# Fitting a nanobody to a DUF2849 protein

How can a binder cover exposed hydrophobic side chains while accommodating the charged groups and open backbone among them? That is the problem posed by this site on a DUF2849 domain-containing protein from Acetobacteraceae, where loops, strands and helices bring leucine, valine and isoleucine together with arginine, glutamine and glycine.

Target sequence: MKRAIRIGAGEALVLTANRLLDGHIVWRDASGAWQRSIAHAAILAPENYESALENAIQSAQKDGVVGIYEVVVRPAKVAEPVSVRERIRAFGPTVHPQFATELDA

Starting nanobody (VHH): QVQLQESGGGLVQAGGSLRLSCTYSGQISSIDVLGWFRQAPGKERETVATIARKDGLTQYADAVKGRFTISRDNAKDTVYLEMNSLKPEDTAVYYCASGRFTDYGLIYTNWGQGTQVTVSS

This is the structural model for those sequences.
């Protein structure tokens, strides 16, 4: 078993990257498009996310994104990254990260 | 810190070719992405081409696709921009830069001095 990422019970994954033209952080939705908000990210199961990751990597040059990788999230109304680094990438630097895109379910 | 120095700029006629070089030194393991950028007089600096250091993935601005190639020589710590089919609108100062993935996105933290490319008709 080779695991660079610990995925806990009830956790899932989303795909993220950086856009070439503006350097912005983006999140891959279910249609394969790259969105600025994690709220639109496709939620991927731990046991079968690798095909979505492979597809994203194969499309990277066409999509104009670099550095594609998976992020562990708690699946909720808006996916919540489990690490502080990824919460900052998703929501920006704040002491109250629930305000930008997460509102009313 | 990372230091970068460009070379290879000059005057060339439309339809011609140039190869730019950028040597990088210092904390090379901190580089995630290397890129070429350009700035024409009166315009904002724009991305031309990028290459990811570890996996070699490349990306190009639409205006240069098919004409420019970014490549890297790890033994010489050098990134290149091969520019073919040059047009007068390619006239600019060309900059090499190194970038890192941060909590705030991809950020280019180190820049070269720039090298002038002038394409005459």
């Amino acid at each position: 078993m080779k695991r660079a990422i610990r995925i806990g019970a009830g956790e899932a994954l989303v795909l993220t990257a950086n856009r070439l033209l503006d350097g912005h952080i983006v999140w891959r939705d279910a249609s394969g498009a790259w969105q600025r908000s994690i709220a639109h990210a496709a939620i991927l199961a731990p046991e079968n996310y690798e095909s979505a990751l492979e597809n994203a990597i194969q499309s990277a040059q066409k999509d104009g994104v670099v550095g594609i990788y998976e992020v562990v999230v708690r699946p909720a109304k808006v996916a919540e990254p489990v690490s502080v680094r990824e919460r900052i990438r998703a929501f920006g630097p704040t002491v109250h990260p629930q305000f930008a895109t997460e509102l009313d379910a | 810190q990372v230091q970068l120095q460009e070379s290879g700029g000059g005057l060339v006629q439309a339809g011609g070719s140039l190869r730019l070089s950028c040597t990088y030194s210092g904390q090379i393991s901190s580089i995630d992405v290397l890129g070429w950028f350009r700035q024409a007089p009166g315009k904002e600096r724009e991305t031309v081409a990028t290459i990811a250091r570890k996996d070699g993935l490349t990306q190009y601005a639409d205006a240069v696709k098919g004409r420019f190639t970014i490549s890297r020589d790890n033994a010489k710590d050098t990134v290149y921009l091969e520019m073919n089919s040059l047009k007068p609108e390619d006239t600019a100062v060309y900059y090499c830069a190194s970038g890192r993935f941060t909590d705030y996105g991809l950020i280019y933290t180190n820049w070269g001095q720039g090298t002038q490319v002038t394409v005459s008709s």

Every structure here is computed, and every statement about binding comes from a prediction, not a measurement. Residues are numbered sequentially along each chain, not by an antibody scheme. Mutations are always in the binder, and target residues are marked as such. Each variant is compared with the template, the best design so far.

At the start, CDR2 residues T50, L57 and Q59 lie against target L20, G64 and V66. In CDR3, F101 contacts target N18 and V66, D103 forms a salt bridge with target R85, Y104 covers target I88 and P93, and L106 shares a backbone hydrogen bond with target G23.

## 1. Large side chains in CDR3

The variant F101→D + Y104→M + L106→F is predicted to bind more weakly. It has no reliable modelled placement, so its contacts are unknown. Removing the rings that meet target V66, I88 and P93 plausibly costs hydrophobic packing, but the mutations cannot be judged separately. The starting design remains the template.

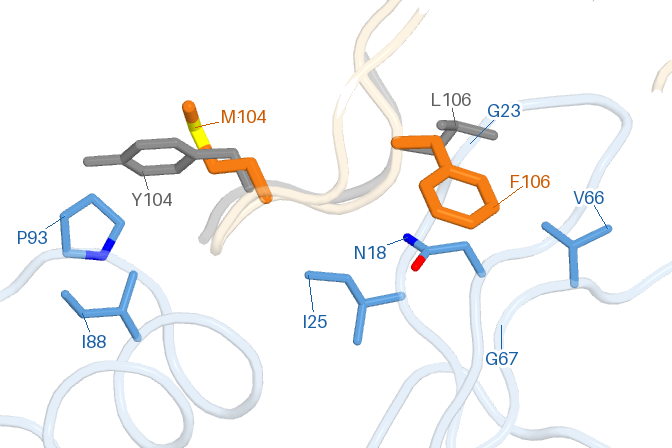
L106→F and Y104→M are overlaid on the earlier pose, with old side chains in gray, new ones in orange, and target residues including G23, I88 and P93 in blue. Dashes in these pictures mark polar contacts in a single prediction; only those that persist from model to model count as bonds in the text.

## 2. Positions 59, 104 and 106

With Q59→K + Y104→L + L106→H, predicted binding is much weaker. No dependable pose emerges. Lysine brings charge to a position that faces target L20, and leucine offers target I88 and P93 less surface than tyrosine does; either could contribute, as could the more polar histidine.

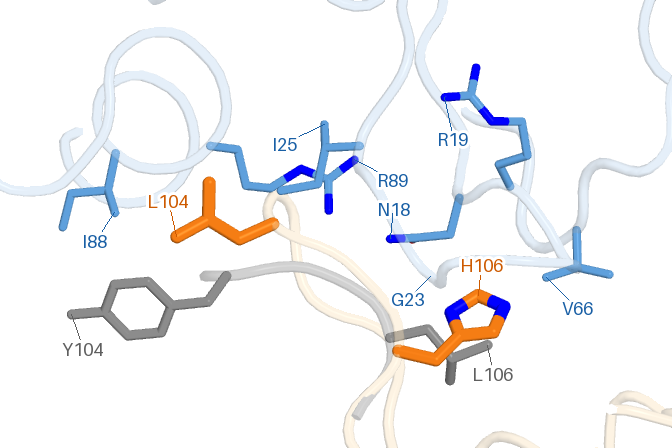
L106→H and Y104→L are superimposed on the earlier pose near target N18, G23 and I88.

## 3. The middle of CDR3

For T102→Y + D103→R + Y104→I, the predicted effect is strongly negative. The binder's placement is again uncertain, leaving only the old contacts to reason from. Arginine puts a positive charge where aspartate pairs with target R85, which suggests repulsion, though the lost ring at 104 and added bulk at 102 may also matter.

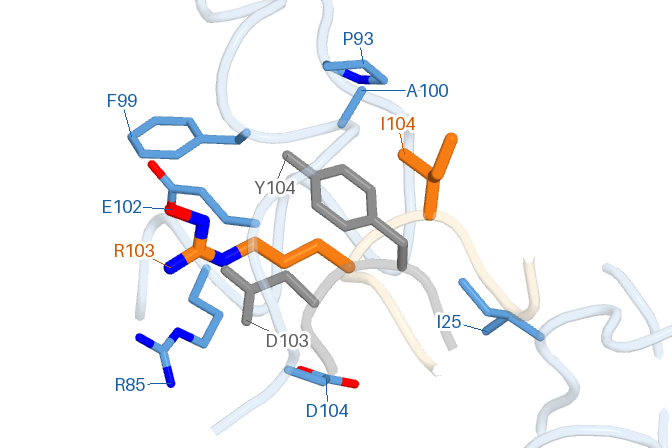
D103→R and Y104→I appear with target residues including I25, R85 and P93.

## 4. Positions 59 and 103

The pair Q59→Y + D103→A is predicted to bind much more tightly and becomes the template. Where glutamine meets target L20 and G64, tyrosine lies against target L20 and L21, a natural match for an aromatic face. A103 gives up the salt bridge but still touches target I88. Next door, T102 gains a backbone hydrogen bond to target R89, while T50 loosens its contact with target L20.

The salt bridge is thus dispensable in this combination. Better leucine coverage and a more closely seated CDR3 are both reasonable explanations for the gain.

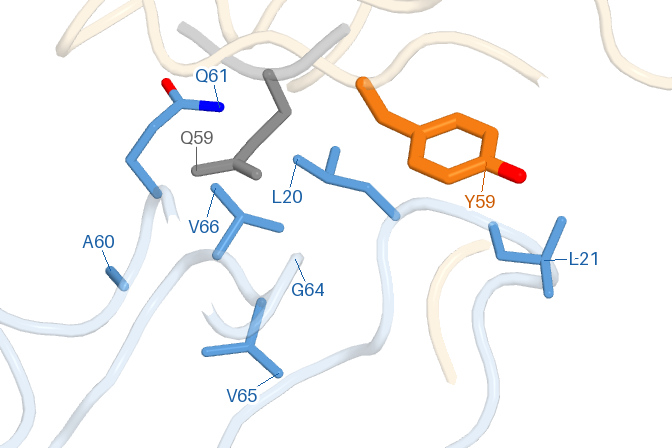
Q59→Y is shown with target L20, L21 and G64.

## 5. Aromatic positions 101 and 108

After F101→V + Y108→W, the modelled interaction gets weaker. The template's F101 spans target N18, V66 and G67; valine trades this packing for a backbone hydrogen bond to target R85, and L57 loses target V66 as well. W108 finds no lasting partner. Uncovering target V66 may cost more than the new bond returns.

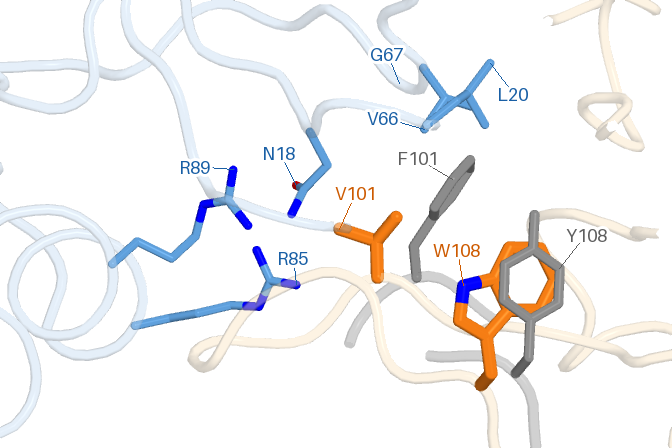
F101→V and Y108→W are drawn with target N18, L20, V66 and R85.

## 6. Positions 28, 106 and 108

Together, I28→T + L106→M + Y108→F are predicted to destabilize the complex. Methionine keeps leucine's contacts with target N18 and G23, including the backbone bond, and also reaches target L20. However, V33 loses its packing on that leucine, and F108 lacks the tyrosine's faint contact with it. Position 28, in CDR1, has no steady target contact either way. An added contact can evidently come with losses nearby.

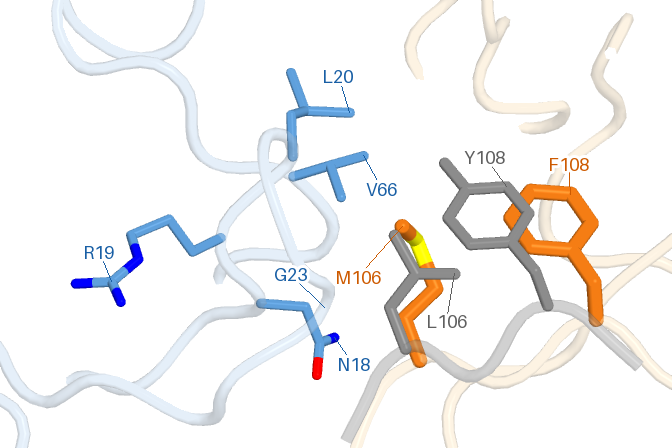
L106→M and Y108→F are seen with target N18, L20 and G23.

## 7. Positions 106 and 108

With just L106→M + Y108→F, predicted binding is much weaker than the template's. M106 again reaches target L20 and V33 again loses it. F101 also leaves target N18 while gaining a backbone hydrogen bond to target R85. Since variant 6 differs only by I28→T, that mutation appears to soften the loss, although no direct contact explains how.

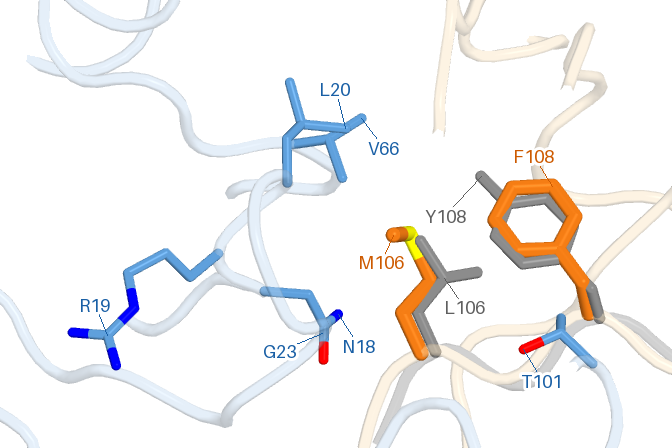
L106→M and Y108→F are shown near target N18, L20 and G23, with the old binder laid onto the new pose.

## 8. Positions 50 and 101

The variant T50→V + F101→W is predicted to bind far more weakly. No trustworthy arrangement of the complex results. T50 only grazes target L20 in the template, whereas F101 rests on target N18, V66 and G67. Tryptophan may fit that surface poorly, but a contribution from valine cannot be excluded.

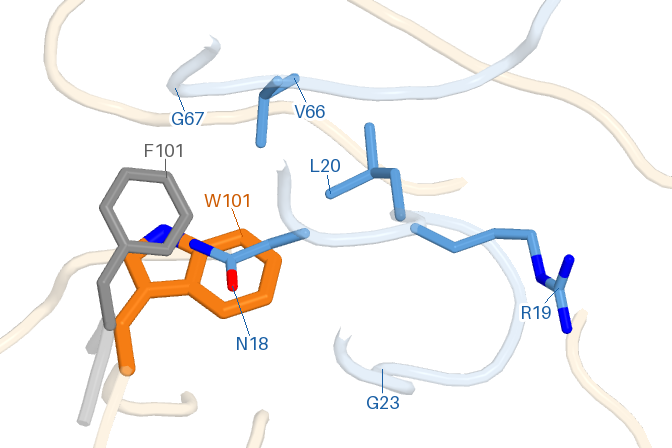
F101→W appears with target N18, V66 and G67.

## 9. Position 103

On its own, A103→Y has a strongly negative predicted effect. Tyrosine keeps the contact with target I88 and adds packing on target R85, and T58 gains a hydrogen bond to target Q61. Yet the backbone bond from T102 to target R89 disappears.

That bond is also missing with the original aspartate, suggesting that a small side chain at 103 lets the neighboring backbone approach the helix. Variant 4 remains the template.

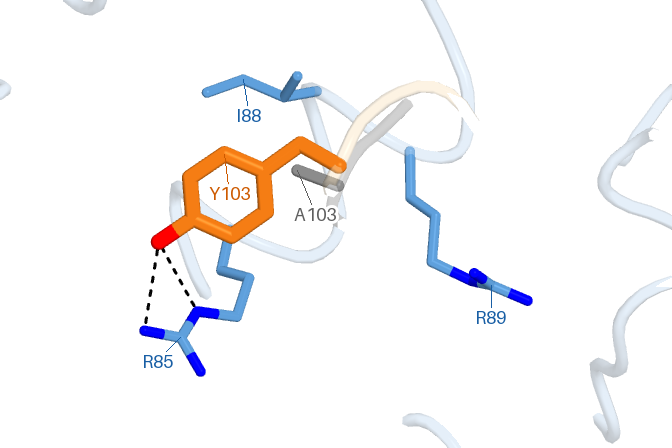
A103→Y is drawn beside target R85, I88 and R89.

## 10. Positions 28, 99 and 106

With I28→T + G99→A + L106→M, the modelled interaction gets stronger, and all three mutations carry forward. M106 adds target L20 to the contacts with target N18 and G23, this time without V33 losing its hold. Neither T28 nor A99 steadily touches the target.

Compared with variant 6, this design keeps Y108 and adds A99, so either difference may account for the reversal. Alanine might restrict flexibility at the base of CDR3, but the contacts cannot establish that.

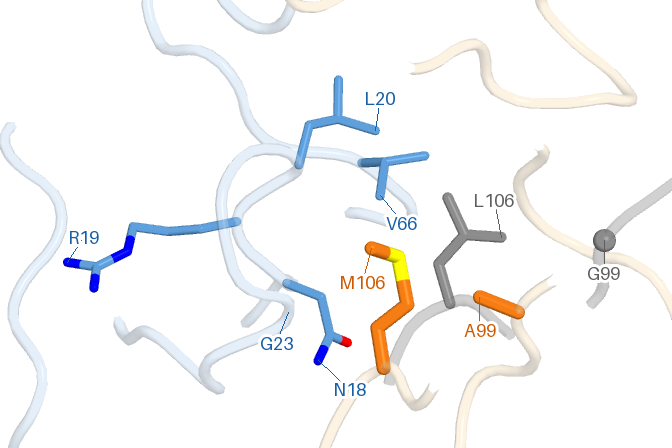
L106→M and G99→A are shown with target N18, L20 and G23.

## 11. Positions 104, 108 and 109

The combination Y104→K + Y108→W + T109→I is predicted to destabilize the complex greatly. Lysine abandons tyrosine's packing on target I88 and P93 and merely brushes target I25. L57 also loses target V66, while positions 108 and 109 make no persistent contact before or after. A flexible, charged chain is probably a poor substitute for a ring on this nonpolar patch, though the mutation is not isolated.

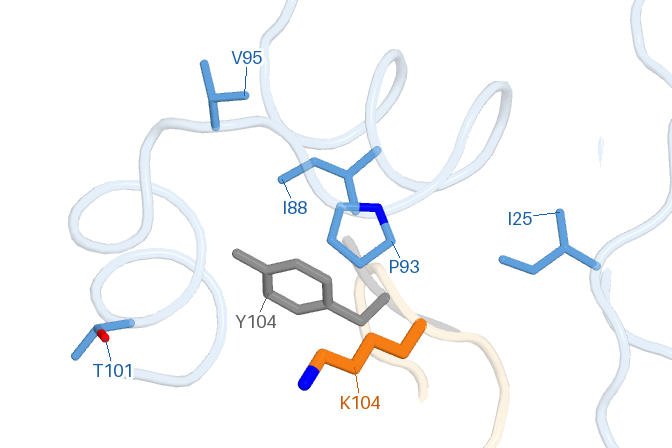
Y104→K is seen with target I25, I88 and P93.

## 12. Position 58

The single mutation T58→Y is predicted to stabilize the complex and joins the template. The backbone hydrogen bond to target Q61 persists, while threonine's additional hydrogen bond gives way to packing against the same glutamine. An exposed hydrogen bond competes with water, so covering the glutamine with a ring may be worth more.

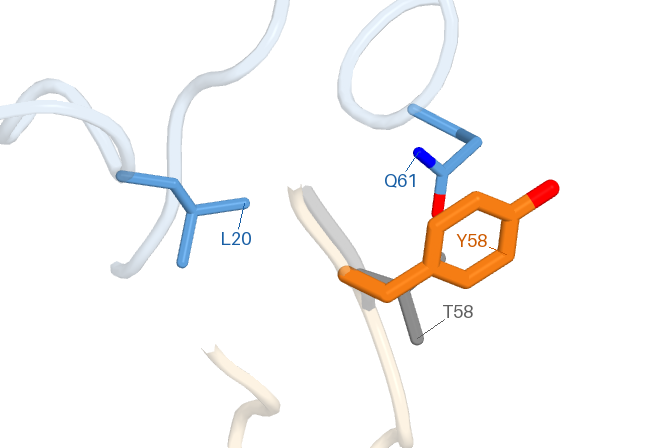
T58→Y appears with target Q61 and L20.

## 13. Positions 50, 58 and 101

For T50→L + Y58→W + F101→L, predicted binding is weaker. Locally, much looks favorable: L50 settles against target L20, and W58 adds a hydrogen bond to target Q61. L101 keeps target V66, exchanges target G67 for N18, and makes a backbone bond to target R85.

However, M106 loses both target N18 and L20. The new leucines may compete with methionine for the same surface, which is why unmutated neighbors deserve inspection too.

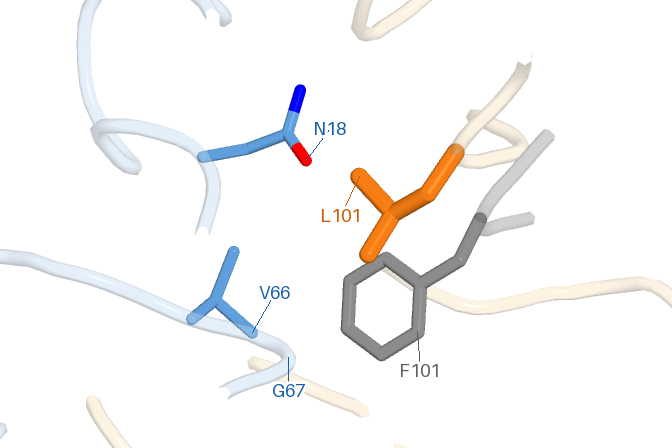
F101→L is drawn with target N18, V66 and G67.

## 14. Positions 101, 103 and 106

After F101→E + A103→Y + M106→Y, the modelled interaction gets much weaker. Glutamate forms a salt bridge with target R85 in place of packing on target V66 and G67. Y106 keeps the backbone bond to target G23 but shifts from target L20 to V66. As in variant 9, Y103 comes with loss of the bond between T102 and target R89. The new ion pair apparently cannot offset these changes.

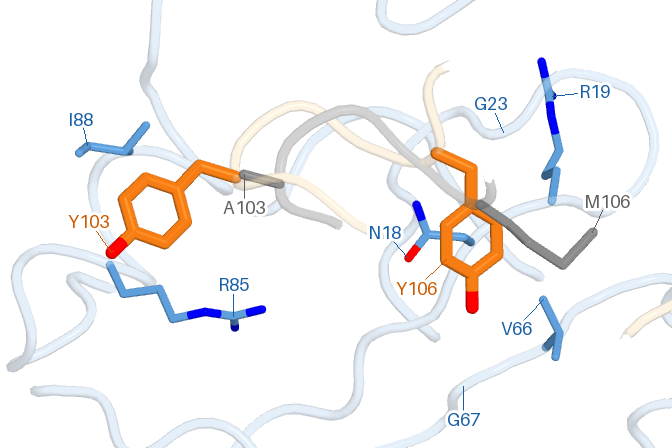
M106→Y and A103→Y are shown among target G23, V66, R85 and I88.

## 15. Glycines in CDR2 and CDR3

The predicted effect of G56→Y + G105→L is strongly negative. This variant cannot be placed on the target with confidence. In the template, G56 skims target Q61, and G105 sits just within reach of target N18, G23 and I25. Large side chains could clash there or disfavor backbone angles that glycine allows; which position matters more is unresolved.

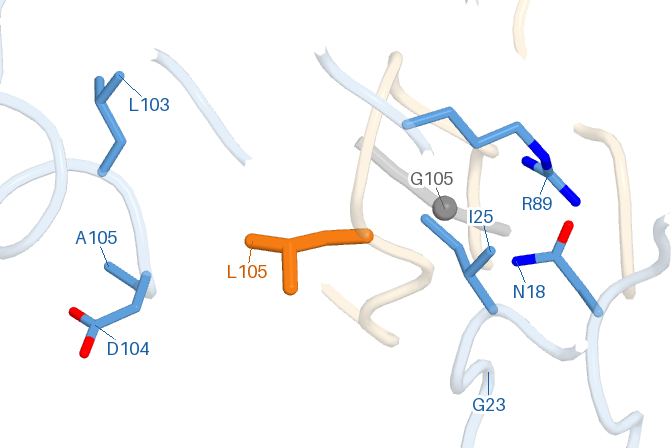
G105→L appears with target residues including N18, G23 and I25.

## 16. Positions 58, 59 and 106

The variant Y58→T + Y59→Q + M106→L, which restores three starting residues, is predicted to bind more weakly. T58 keeps its backbone bond to target Q61 without the ring's packing, and L106 no longer reaches target L20, although T50 now does. Q59 still meets target L20 and L21, but T102 loses its bond to target R89, so alanine at 103 does not guarantee that bond. The result supports the template's three residues as a group.

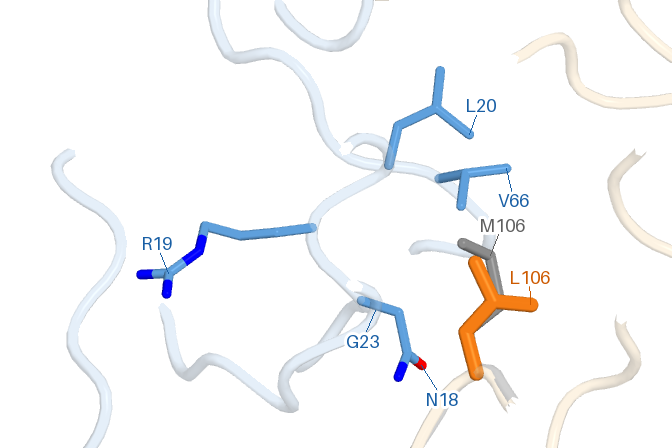
M106→L is seen beside target N18, L20 and G23.

## The resulting design and what the target wants

The best design is variant 12, which carries I28→T + T58→Y + Q59→Y + G99→A + D103→A + L106→M. It is predicted to bind much more tightly than the starting nanobody, and its interface is modelled with confidence.

Final sequence: QVQLQESGGGLVQAGGSLRLSCTYSGQTSSIDVLGWFRQAPGKERETVATIARKDGLYYYADAVKGRFTISRDNAKDTVYLEMNSLKPEDTAVYYCASARFTAYGMIYTNWGQGTQVTVSS

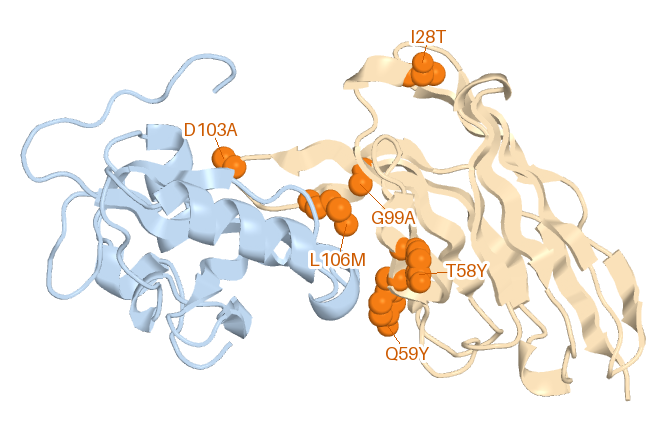
The whole final complex shows the target in pale blue and the binder in pale orange, with side chains that differ from the start as orange spheres.

The predictions favor hydrophobic coverage anchored by backbone hydrogen bonds. In CDR2, that means tyrosine at 58 against target Q61, tyrosine at 59 over target L20 and L21, and leucine at 57 against target A60, Q61 and V66. V33 helps cover target L20, and framework T47 hydrogen-bonds to the backbone of target L21.

In CDR3, they favor phenylalanine at 101 on target V66 and G67, and tyrosine at 104 on target I88 and P93. Between these rings, a small residue at 103 suits the backbone bond from T102 to target R89. Flexible methionine at 106 reaches target L20 while its backbone pairs with target G23, though it appears in an improved design only alongside T28, A99 and Y108.

The predictions argue most directly against a bulky ring at 103. Variants that replace F101, Y104, Y108 or the glycines at 56 and 105 also fare worse, always with other mutations present. Salt bridges to target R85 appear to be a lower priority than keeping the nonpolar patches covered and the CDR3 backbone close to the target.